Target, a bacterial AAA family ATPase (possibly one domain of it): MFFTQDVTGYVVGMGKRNYLIEGVSGSGKTSVCHELRRRGYHALDGDRELIPDETRLQQSSLAEAGPEGSVERAAWMHGQHVWDVDKVRSQAASKGSEMSFFCGGSRNYADVIHLFDAVFVLDVDQETLQRRLALRDRDAFGGRTEEQEYILTLHKTEQDIPAFGTVIDGTAALDEVVDQILEHCL

Starting minibinder: MDIFDRVAKNMRISPVQAMFVLYREFGLEEETDKLVELVKQGDKEKQKELIEETREKVAELDEERNQ

The predicted pose of the binder on its target:
Amino acid sequence: MFFTQDVTGYVVGMGKRNYLIEGVSGSGKTSVCHELRRRGYHALDGDRELIPDETRLQQSSLAEAGPEGSVERAAWMHGQHVWDVDKVRSQAASKGSEMSFFCGGSRNYADVIHLFDAVFVLDVDQETLQRRLALRDRDAFGGRTEEQEYILTLHKTEQDIPAFGTVIDGTAALDEVVDQILEHCL
Amino acid sequence: MDIFDRVAKNMRISPVQAMFVLYREFGLEEETDKLVELVKQGDKEKQKELIEETREKVAELDEERNQ
Repeated sequence: MFFTQDVTGYVVGMGKRNYLIEGVSGSGKTSVCHELRRRGYHALDGDRELIPDETRLQQSSLAEAGPEGSVERAAWMHGQHVWDVDKVRSQAASKGSEMSFFCGGSRNYADVIHLFDAVFVLDVDQETLQRRLALRDRDAFGGRTEEQEYILTLHKTEQDIPAFGTVIDGTAALDEVVDQILEHCL
Repeated sequence: MDIFDRVAKNMRISPVQAMFVLYREFGLEEETDKLVELVKQGDKEKQKELIEETREKVAELDEERNQ
């Protein structure tokens, strides 16, 4: 059990805290989620736990988005990464944990951004991102060359990343990345 | 010196995030909705304007609860 931040001089009566951990695919969000869980924190993998139920059923629509491995299909798949606002709200309101970490990116982050007490953005340089994407399973998002090109385009333009998040050096070792995040939360 | 400055400094978050925290703390739903919309639009100047326009209201609410 961790001490709350009520020593900050404003926090008396704040209650549960909710944190968003963002970054492009390949920036380390899933690894951070798993490490937070290993350390005993409530952490949600947004790509698996916060997407709408109907999105899970839409895999049969991939052919409509373009040829396998194409940039058009990669962009369509990225466009399907939205979070179910009701699921996010429910988890944010849950009183089973003193804090919750919402790990992942969504195109509709603005619809839920007000539920979070802070936003962390995992920042990685292009070379690090390329190296991490090259190691991905071919079947995972970003595992194919065209998907990697699309992700690198998103990184260059910083699309779908909140402009006001706290930047965390995502090139550091995983333990250090998580330590940096927790230092802001504790 | 006001609660907005303390929240932003102590939590080490941006002005926009600090105001979302305070709007939620004081139940300011209309202001929350306005700021959400400005974030969606990417209109940083209007975000700053809304924050400044509502800053006094938040400070007054903080003073009232500290009686």

The structures and binding outcomes here are all predictions, with no measurements behind them.

## Trial 1: Val39 and Lys40

With Val39 to Gln and Lys40 to Leu, the binder was predicted to hold the target far less firmly. In its third helix, Val39 had rested against target Phe164, while Lys40 had touched target Ala110 and formed a salt bridge with Asp111. The variant could not be placed reliably, perhaps because it made a hydrophobic contact polar and removed a paired charge.

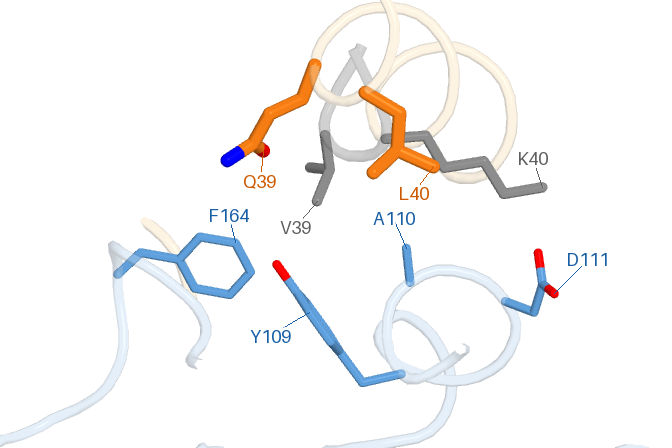
Val39 to Gln and Lys40 to Leu overlaid on the earlier pose, with old side chains gray, new ones orange, and target Ala110, Asp111 and Phe164 blue. Only one of the repeated predictions is pictured each time, with dashes for its possible hydrogen bonds; some don't hold up in repeat predictions, and the text doesn't count them.

## Trial 2: Arg12, Lys44 and Arg65

The swaps were Arg12 to Lys, Lys44 to Leu and Arg65 to Leu. Predicted affinity worsened sharply. Binder loop residue Arg12 had bonded to the side chain and backbone of target Glu183 and touched His184. In binder helix 4, Lys44 had grazed target Ala163 and Arg65 had no regular partner. No dependable pose emerged to show which swap mattered.

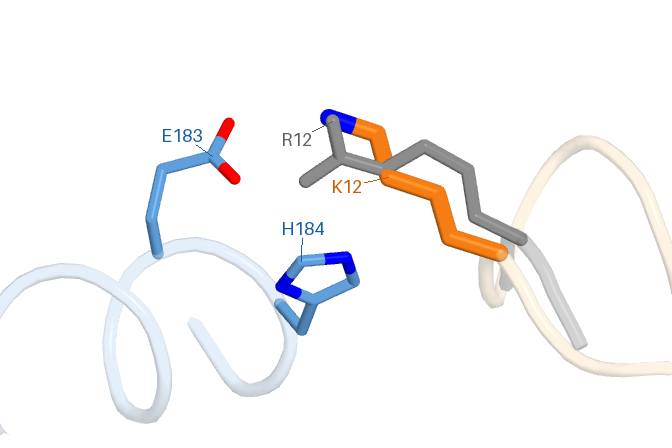
Arg12 to Lys overlaid near target Glu183 and His184.

## Trial 3: Glu53

The Glu53 to Lys variant was predicted to bind far less tightly than the current lead, still the starting design. Glu53, in binder helix 4, had made no lasting target contact, so the contacts did not explain why reversing its charge left the pose uncertain.

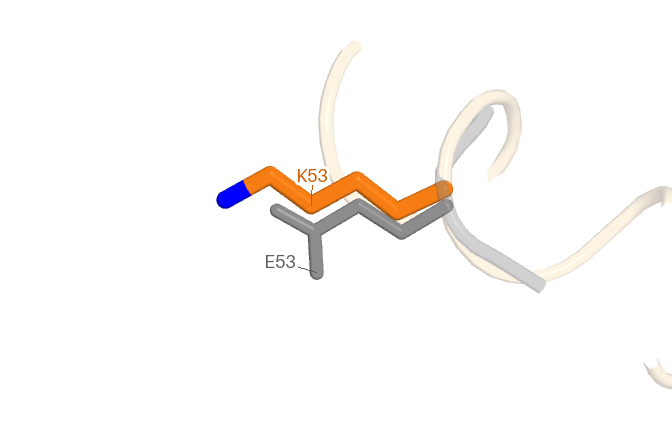
Glu53 to Lys, with no target residue close enough to draw.

## Trial 4: Leu38

Following Leu38 to Ala, modelled binding was about as strong as before. Neither side chain at this helix 3 position engaged the target consistently, which may explain the tolerance. The swap was not kept.

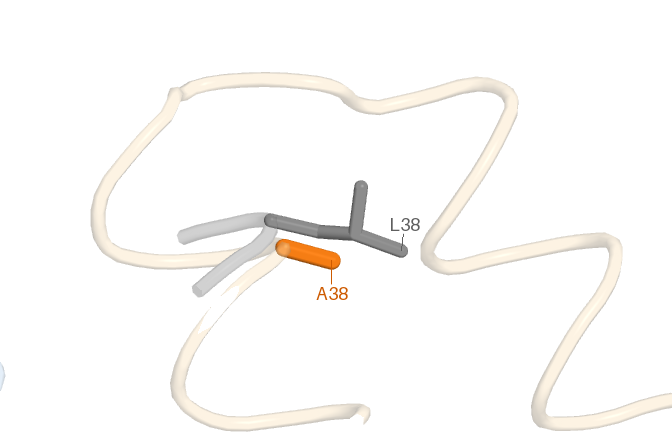
Leu38 to Ala, with no target residue nearby.

## Trial 5: Met11, Ser14 and Gln17

For Met11 to Leu, Ser14 to Pro and Gln17 to Ile, computed affinity went steeply down. Met11, in binder helix 1, had lain against target Tyr10 and Asp117. The binder's loop residue Ser14 and helix 2 residue Gln17 had hydrogen-bonded to the target backbone at Phe164 and Phe116, respectively. Proline and isoleucine side chains cannot make such bonds, but without a trustworthy pose the cause stayed open.

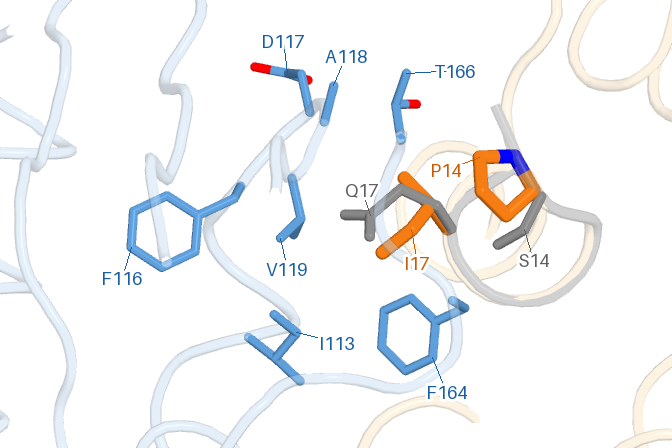
Gln17 to Ile and Ser14 to Pro overlaid near target Phe116, Asp117 and Phe164.

## Trial 6: Glu25, Lys40 and Arg65

Relative to the current lead, Glu25 to Ile, Lys40 to Tyr and Arg65 to Phe made a much poorer predicted binder. Glu25, in binder helix 2, had only brushed target Gly13 and Met14. The variant had no clear placement. Losing the Lys40 salt bridge to target Asp111 was again a possible cause, though not an isolated one.

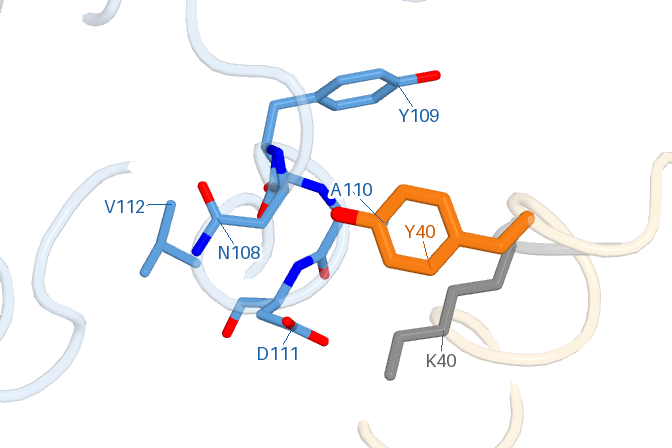
Lys40 to Tyr overlaid near target Ala110 and Asp111.

## Trial 7: Met11 and Arg24

With Met11 to Phe and Arg24 to Ile, the binder was expected to hold the target much less firmly. Arg24, in binder helix 2, had paired with target Asp117 and hydrogen-bonded to the His114 backbone. Isoleucine can do neither, and a rigid ring at binder position 11 may also have fitted badly. The new pose was unresolved.

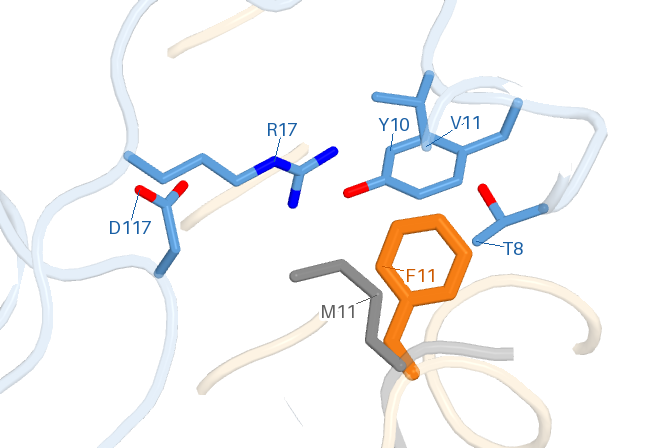
Met11 to Phe overlaid near target Tyr10 and Asp117.

## Trial 8: Met11, Thr32 and Ala59

This trial combined Met11 to Leu, Thr32 to Arg and Ala59 to Lys. Predicted affinity worsened greatly. Thr32, in binder helix 3, had sat against target His114, while Ala59 in helix 4 had no stable contact. A long arginine might have crowded that histidine, but no reliable pose was available to check.

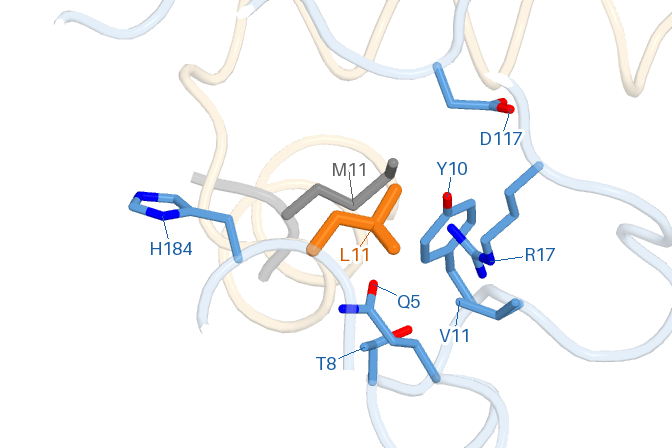
Met11 to Leu overlaid near target Tyr10 and Asp117.

## Trial 9: Arg12, Arg24 and Lys40

The variant carrying Arg12 to Pro, Arg24 to Leu and Lys40 to Thr was predicted to bind far less tightly than the current lead. It removed the positive partners of target Glu183, Asp117 and Asp111 and found no convincing pose. Lost charge pairing was a plausible reason, though the share of each swap was unknown.

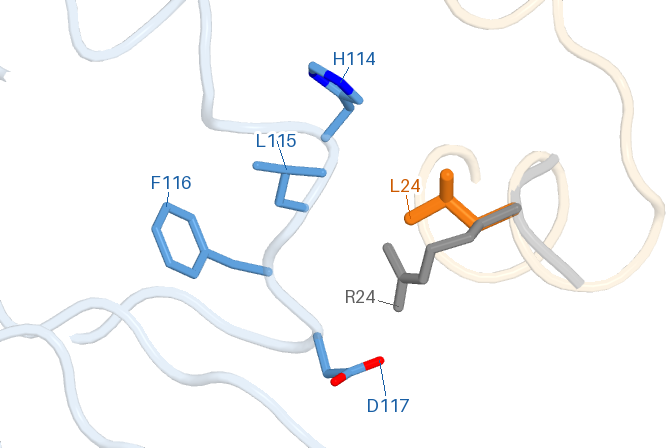
Arg24 to Leu overlaid near target His114 and Asp117.

## Trial 10: Arg12

Following Arg12 to Lys alone, modelled binding stayed about as strong. The lysine gave up the bonds to target Glu183 and only skimmed Thr166 and His184. Those bonds therefore seemed dispensable, which pointed to the helix 4 swaps, or the combination, as the problem in trial 2. The current lead kept Arg12.

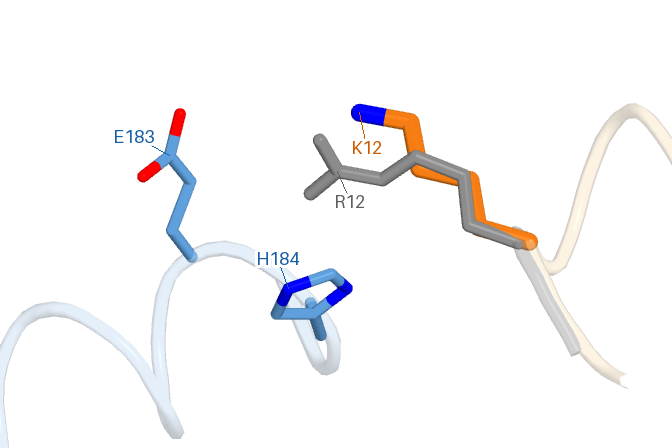
Arg12 to Lys beside target Glu183 and His184.

## Trial 11: Phe20

For Phe20 to Tyr, computed affinity dropped steeply. Phe20, in binder helix 2, had nestled against target Ile113 and His114. Adding just a hydroxyl left the pose in doubt, suggesting that this spot lacked either room or a hydrogen-bond partner for it.

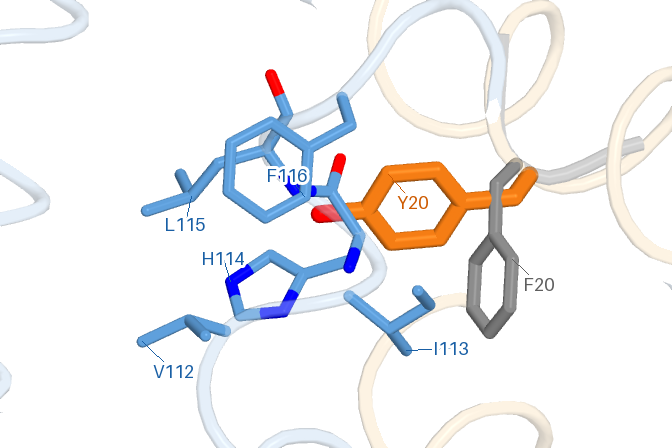
Phe20 to Tyr overlaid near target Ile113 and His114.

## Trial 12: Lys9

Relative to the current lead, Lys9 to Leu made a better predicted binder. Neither residue kept contact with the target, so direct contacts offered no explanation. Leucine favors helices and may have steadied binder helix 1. This variant became the current lead.

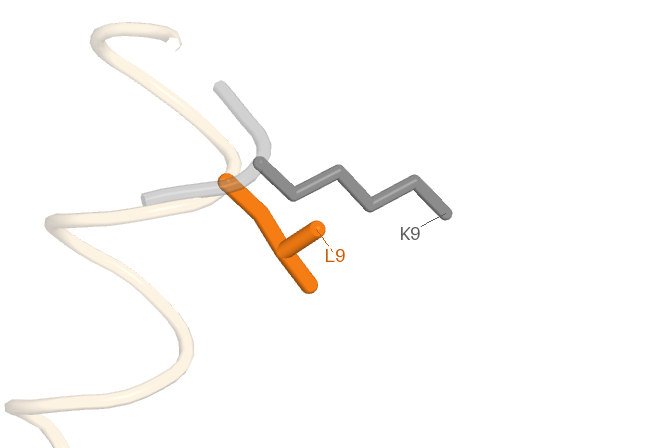
Lys9 to Leu, with no target residue in drawing range.

## Trial 13: Val36, Val39 and Lys44

With Val36 to Tyr, Val39 to Ile and Lys44 to Arg, the binder was predicted to hold the target far less firmly. Its helix 3 valines had met target His114 and Phe164, respectively, and Lys44 had lightly touched target Ala163. Larger side chains may have spoiled a close fit, although the variant's placement was too uncertain to tell.

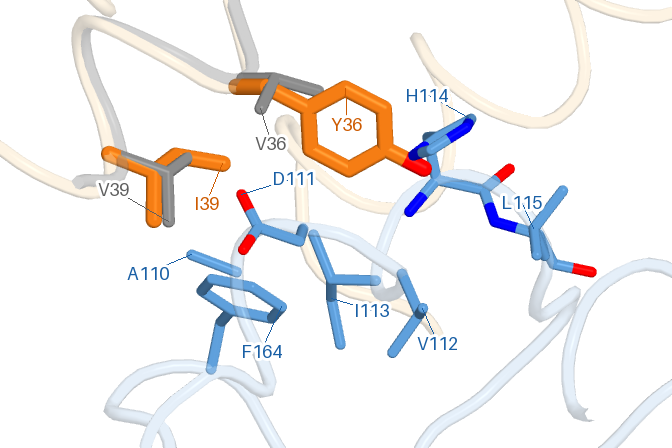
Val36 to Tyr and Val39 to Ile overlaid near target His114 and Phe164.

## Trial 14: Ser14, Val21 and Glu25

The swaps were Ser14 to Thr, Val21 to Ser and Glu25 to Asp. Predicted affinity worsened sharply. In the current lead, Ser14 had leaned on target Phe164, Val21 in helix 2 had met target Met14 and Asp117, and Glu25 had grazed that same methionine. No clear pose remained. Lost packing at binder position 21 was one possible contributor.

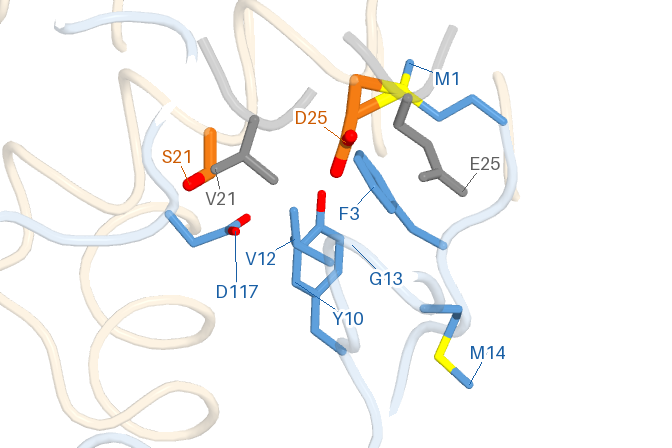
Glu25 to Asp and Val21 to Ser near target Tyr10, Met14 and Asp117.

## Trial 15: Val7, Ser14 and Lys40

The variant with Val7 to Met, Ser14 to Leu and Lys40 to Met was expected to bind much less tightly than the current lead. Val7, in binder helix 1, had contacted target Tyr10. The variant could not be positioned with confidence. Extra bulk near target Tyr10 and Phe164, or the missing charge opposite Asp111, could have been responsible.

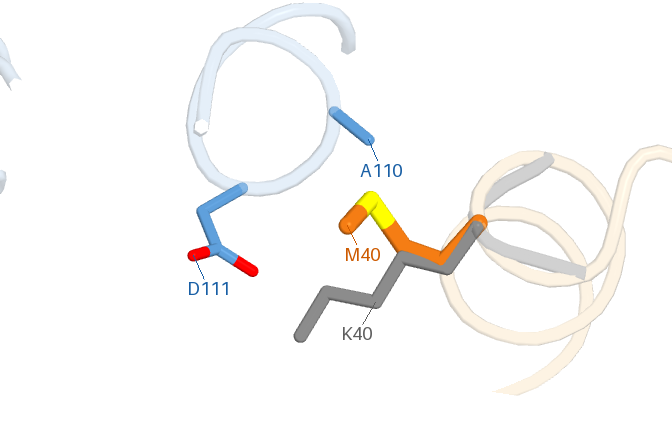
Lys40 to Met overlaid near target Ala110 and Asp111.

## Trial 16: Asn10, Arg12 and Arg24

Following Asn10 to Arg, Arg12 to Lys and Arg24 to Leu, modelled binding was far weaker. Asn10, in binder helix 1, had made only glancing contact with target Thr4, Gln5 and Asp6. The new pose was unreliable. Since Lys12 had been tolerated alone, suspicion fell on losing the Arg24 bonds to target His114 and Asp117, as in trials 7 and 9, though that swap was never isolated.

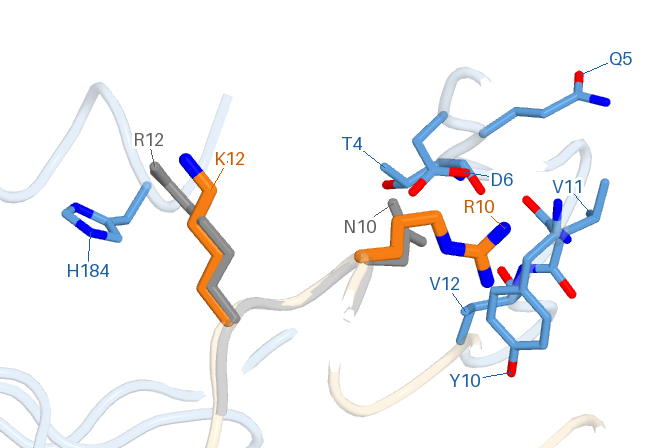
Arg12 to Lys and Asn10 to Arg overlaid near target Thr4, Gln5, Asp6 and His184.

## Trial 17: Asn10, Gln17 and Gln41

For Asn10 to Arg, Gln17 to Met and Gln41 to Lys, computed affinity went up. Binder Gln17 had hydrogen-bonded to the target Phe116 backbone and touched Asp117 and Ala118. Methionine instead settled among target Ile113, Phe116, Ala118, Val119 and Phe164, a hydrophobic patch that plausibly suited a flexible, nonpolar chain. Binder Arg10 lay against target Val7, while position 41 in helix 3 still had no regular partner. No swap could be credited alone, and all three entered the current lead.

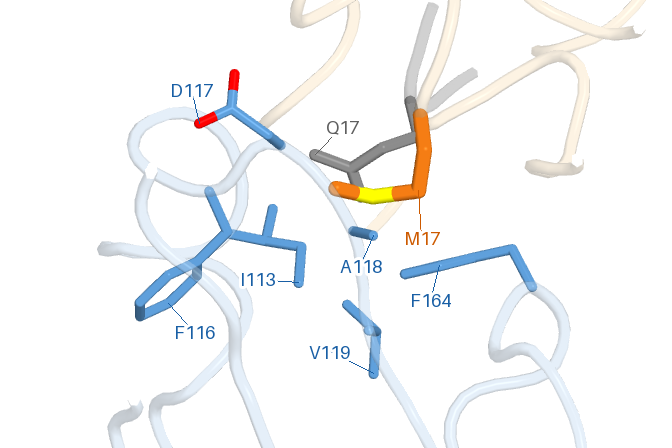
Gln17 to Met among target Ile113, Phe116, Ala118, Val119 and Phe164.

## Trial 18: Met1 and Val21

Relative to the current lead, Met1 to Pro and Val21 to Lys made a better predicted binder. Val21 had simply rested against target Asp117, whereas lysine formed a salt bridge with it and lay along target Tyr10. Binder position 1 made no lasting contact either way. The pose shifted, bringing binder Ile3 and Val7 onto target Tyr10 and costing Arg12 and Ser14 their hydrogen bonds to the target backbone. The new charge pair may have helped, but was not tested separately. Both swaps were kept.

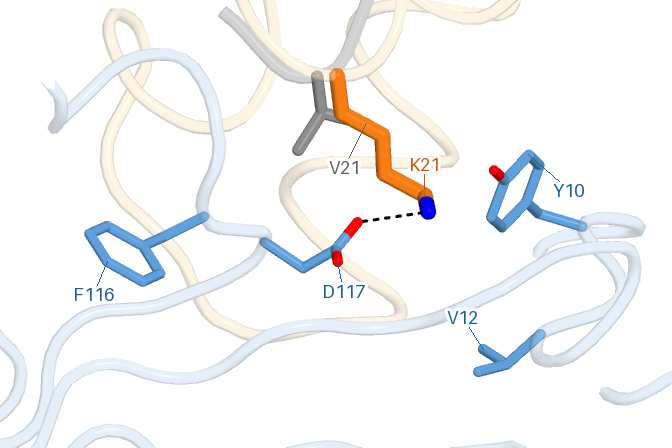
Val21 to Lys beside target Tyr10 and Asp117.

## The resulting design

The best design carried Met1 to Pro, Lys9 to Leu, Asn10 to Arg, Gln17 to Met, Val21 to Lys and Gln41 to Lys. It was predicted to bind far better than the start, with a confidently modelled interface.

Final sequence: PDIFDRVALRMRISPVMAMFKLYREFGLEEETDKLVELVKKGDKEKQKELIEETREKVAELDEERNQ

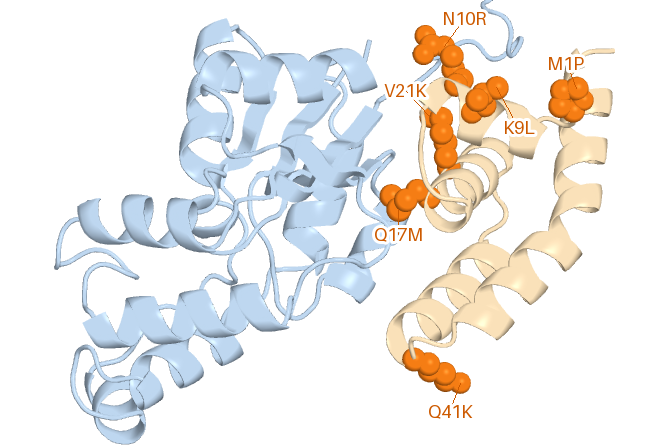
The final complex, with the target pale blue, the binder pale orange and the changed side chains as orange spheres.

## What the target wanted

The predictions favored a nonpolar center on the binder: Met17 in the patch around target Phe116 and Val119, Phe20 against target Ile113 and His114, and compact Val16, Val36 and Val39 against target Phe164 or His114. Around it they favored positive side chains, with Lys21 and Arg24 facing target Asp117 and Lys40 facing target Asp111. Binder Ile3, Val7, Arg10 and Lys21 gathered around target Tyr10, to which Glu25 added a hydrogen bond. The salt bridge to target Glu183 appeared less important.

The clearest swaps to avoid were Phe20 to Tyr and, despite its distance from the target, Glu53 to Lys. The predictions also disfavored every variant that removed the charge at binder position 24 or 40, or enlarged position 14, 32, 36 or 39, although those changes were only tried alongside others.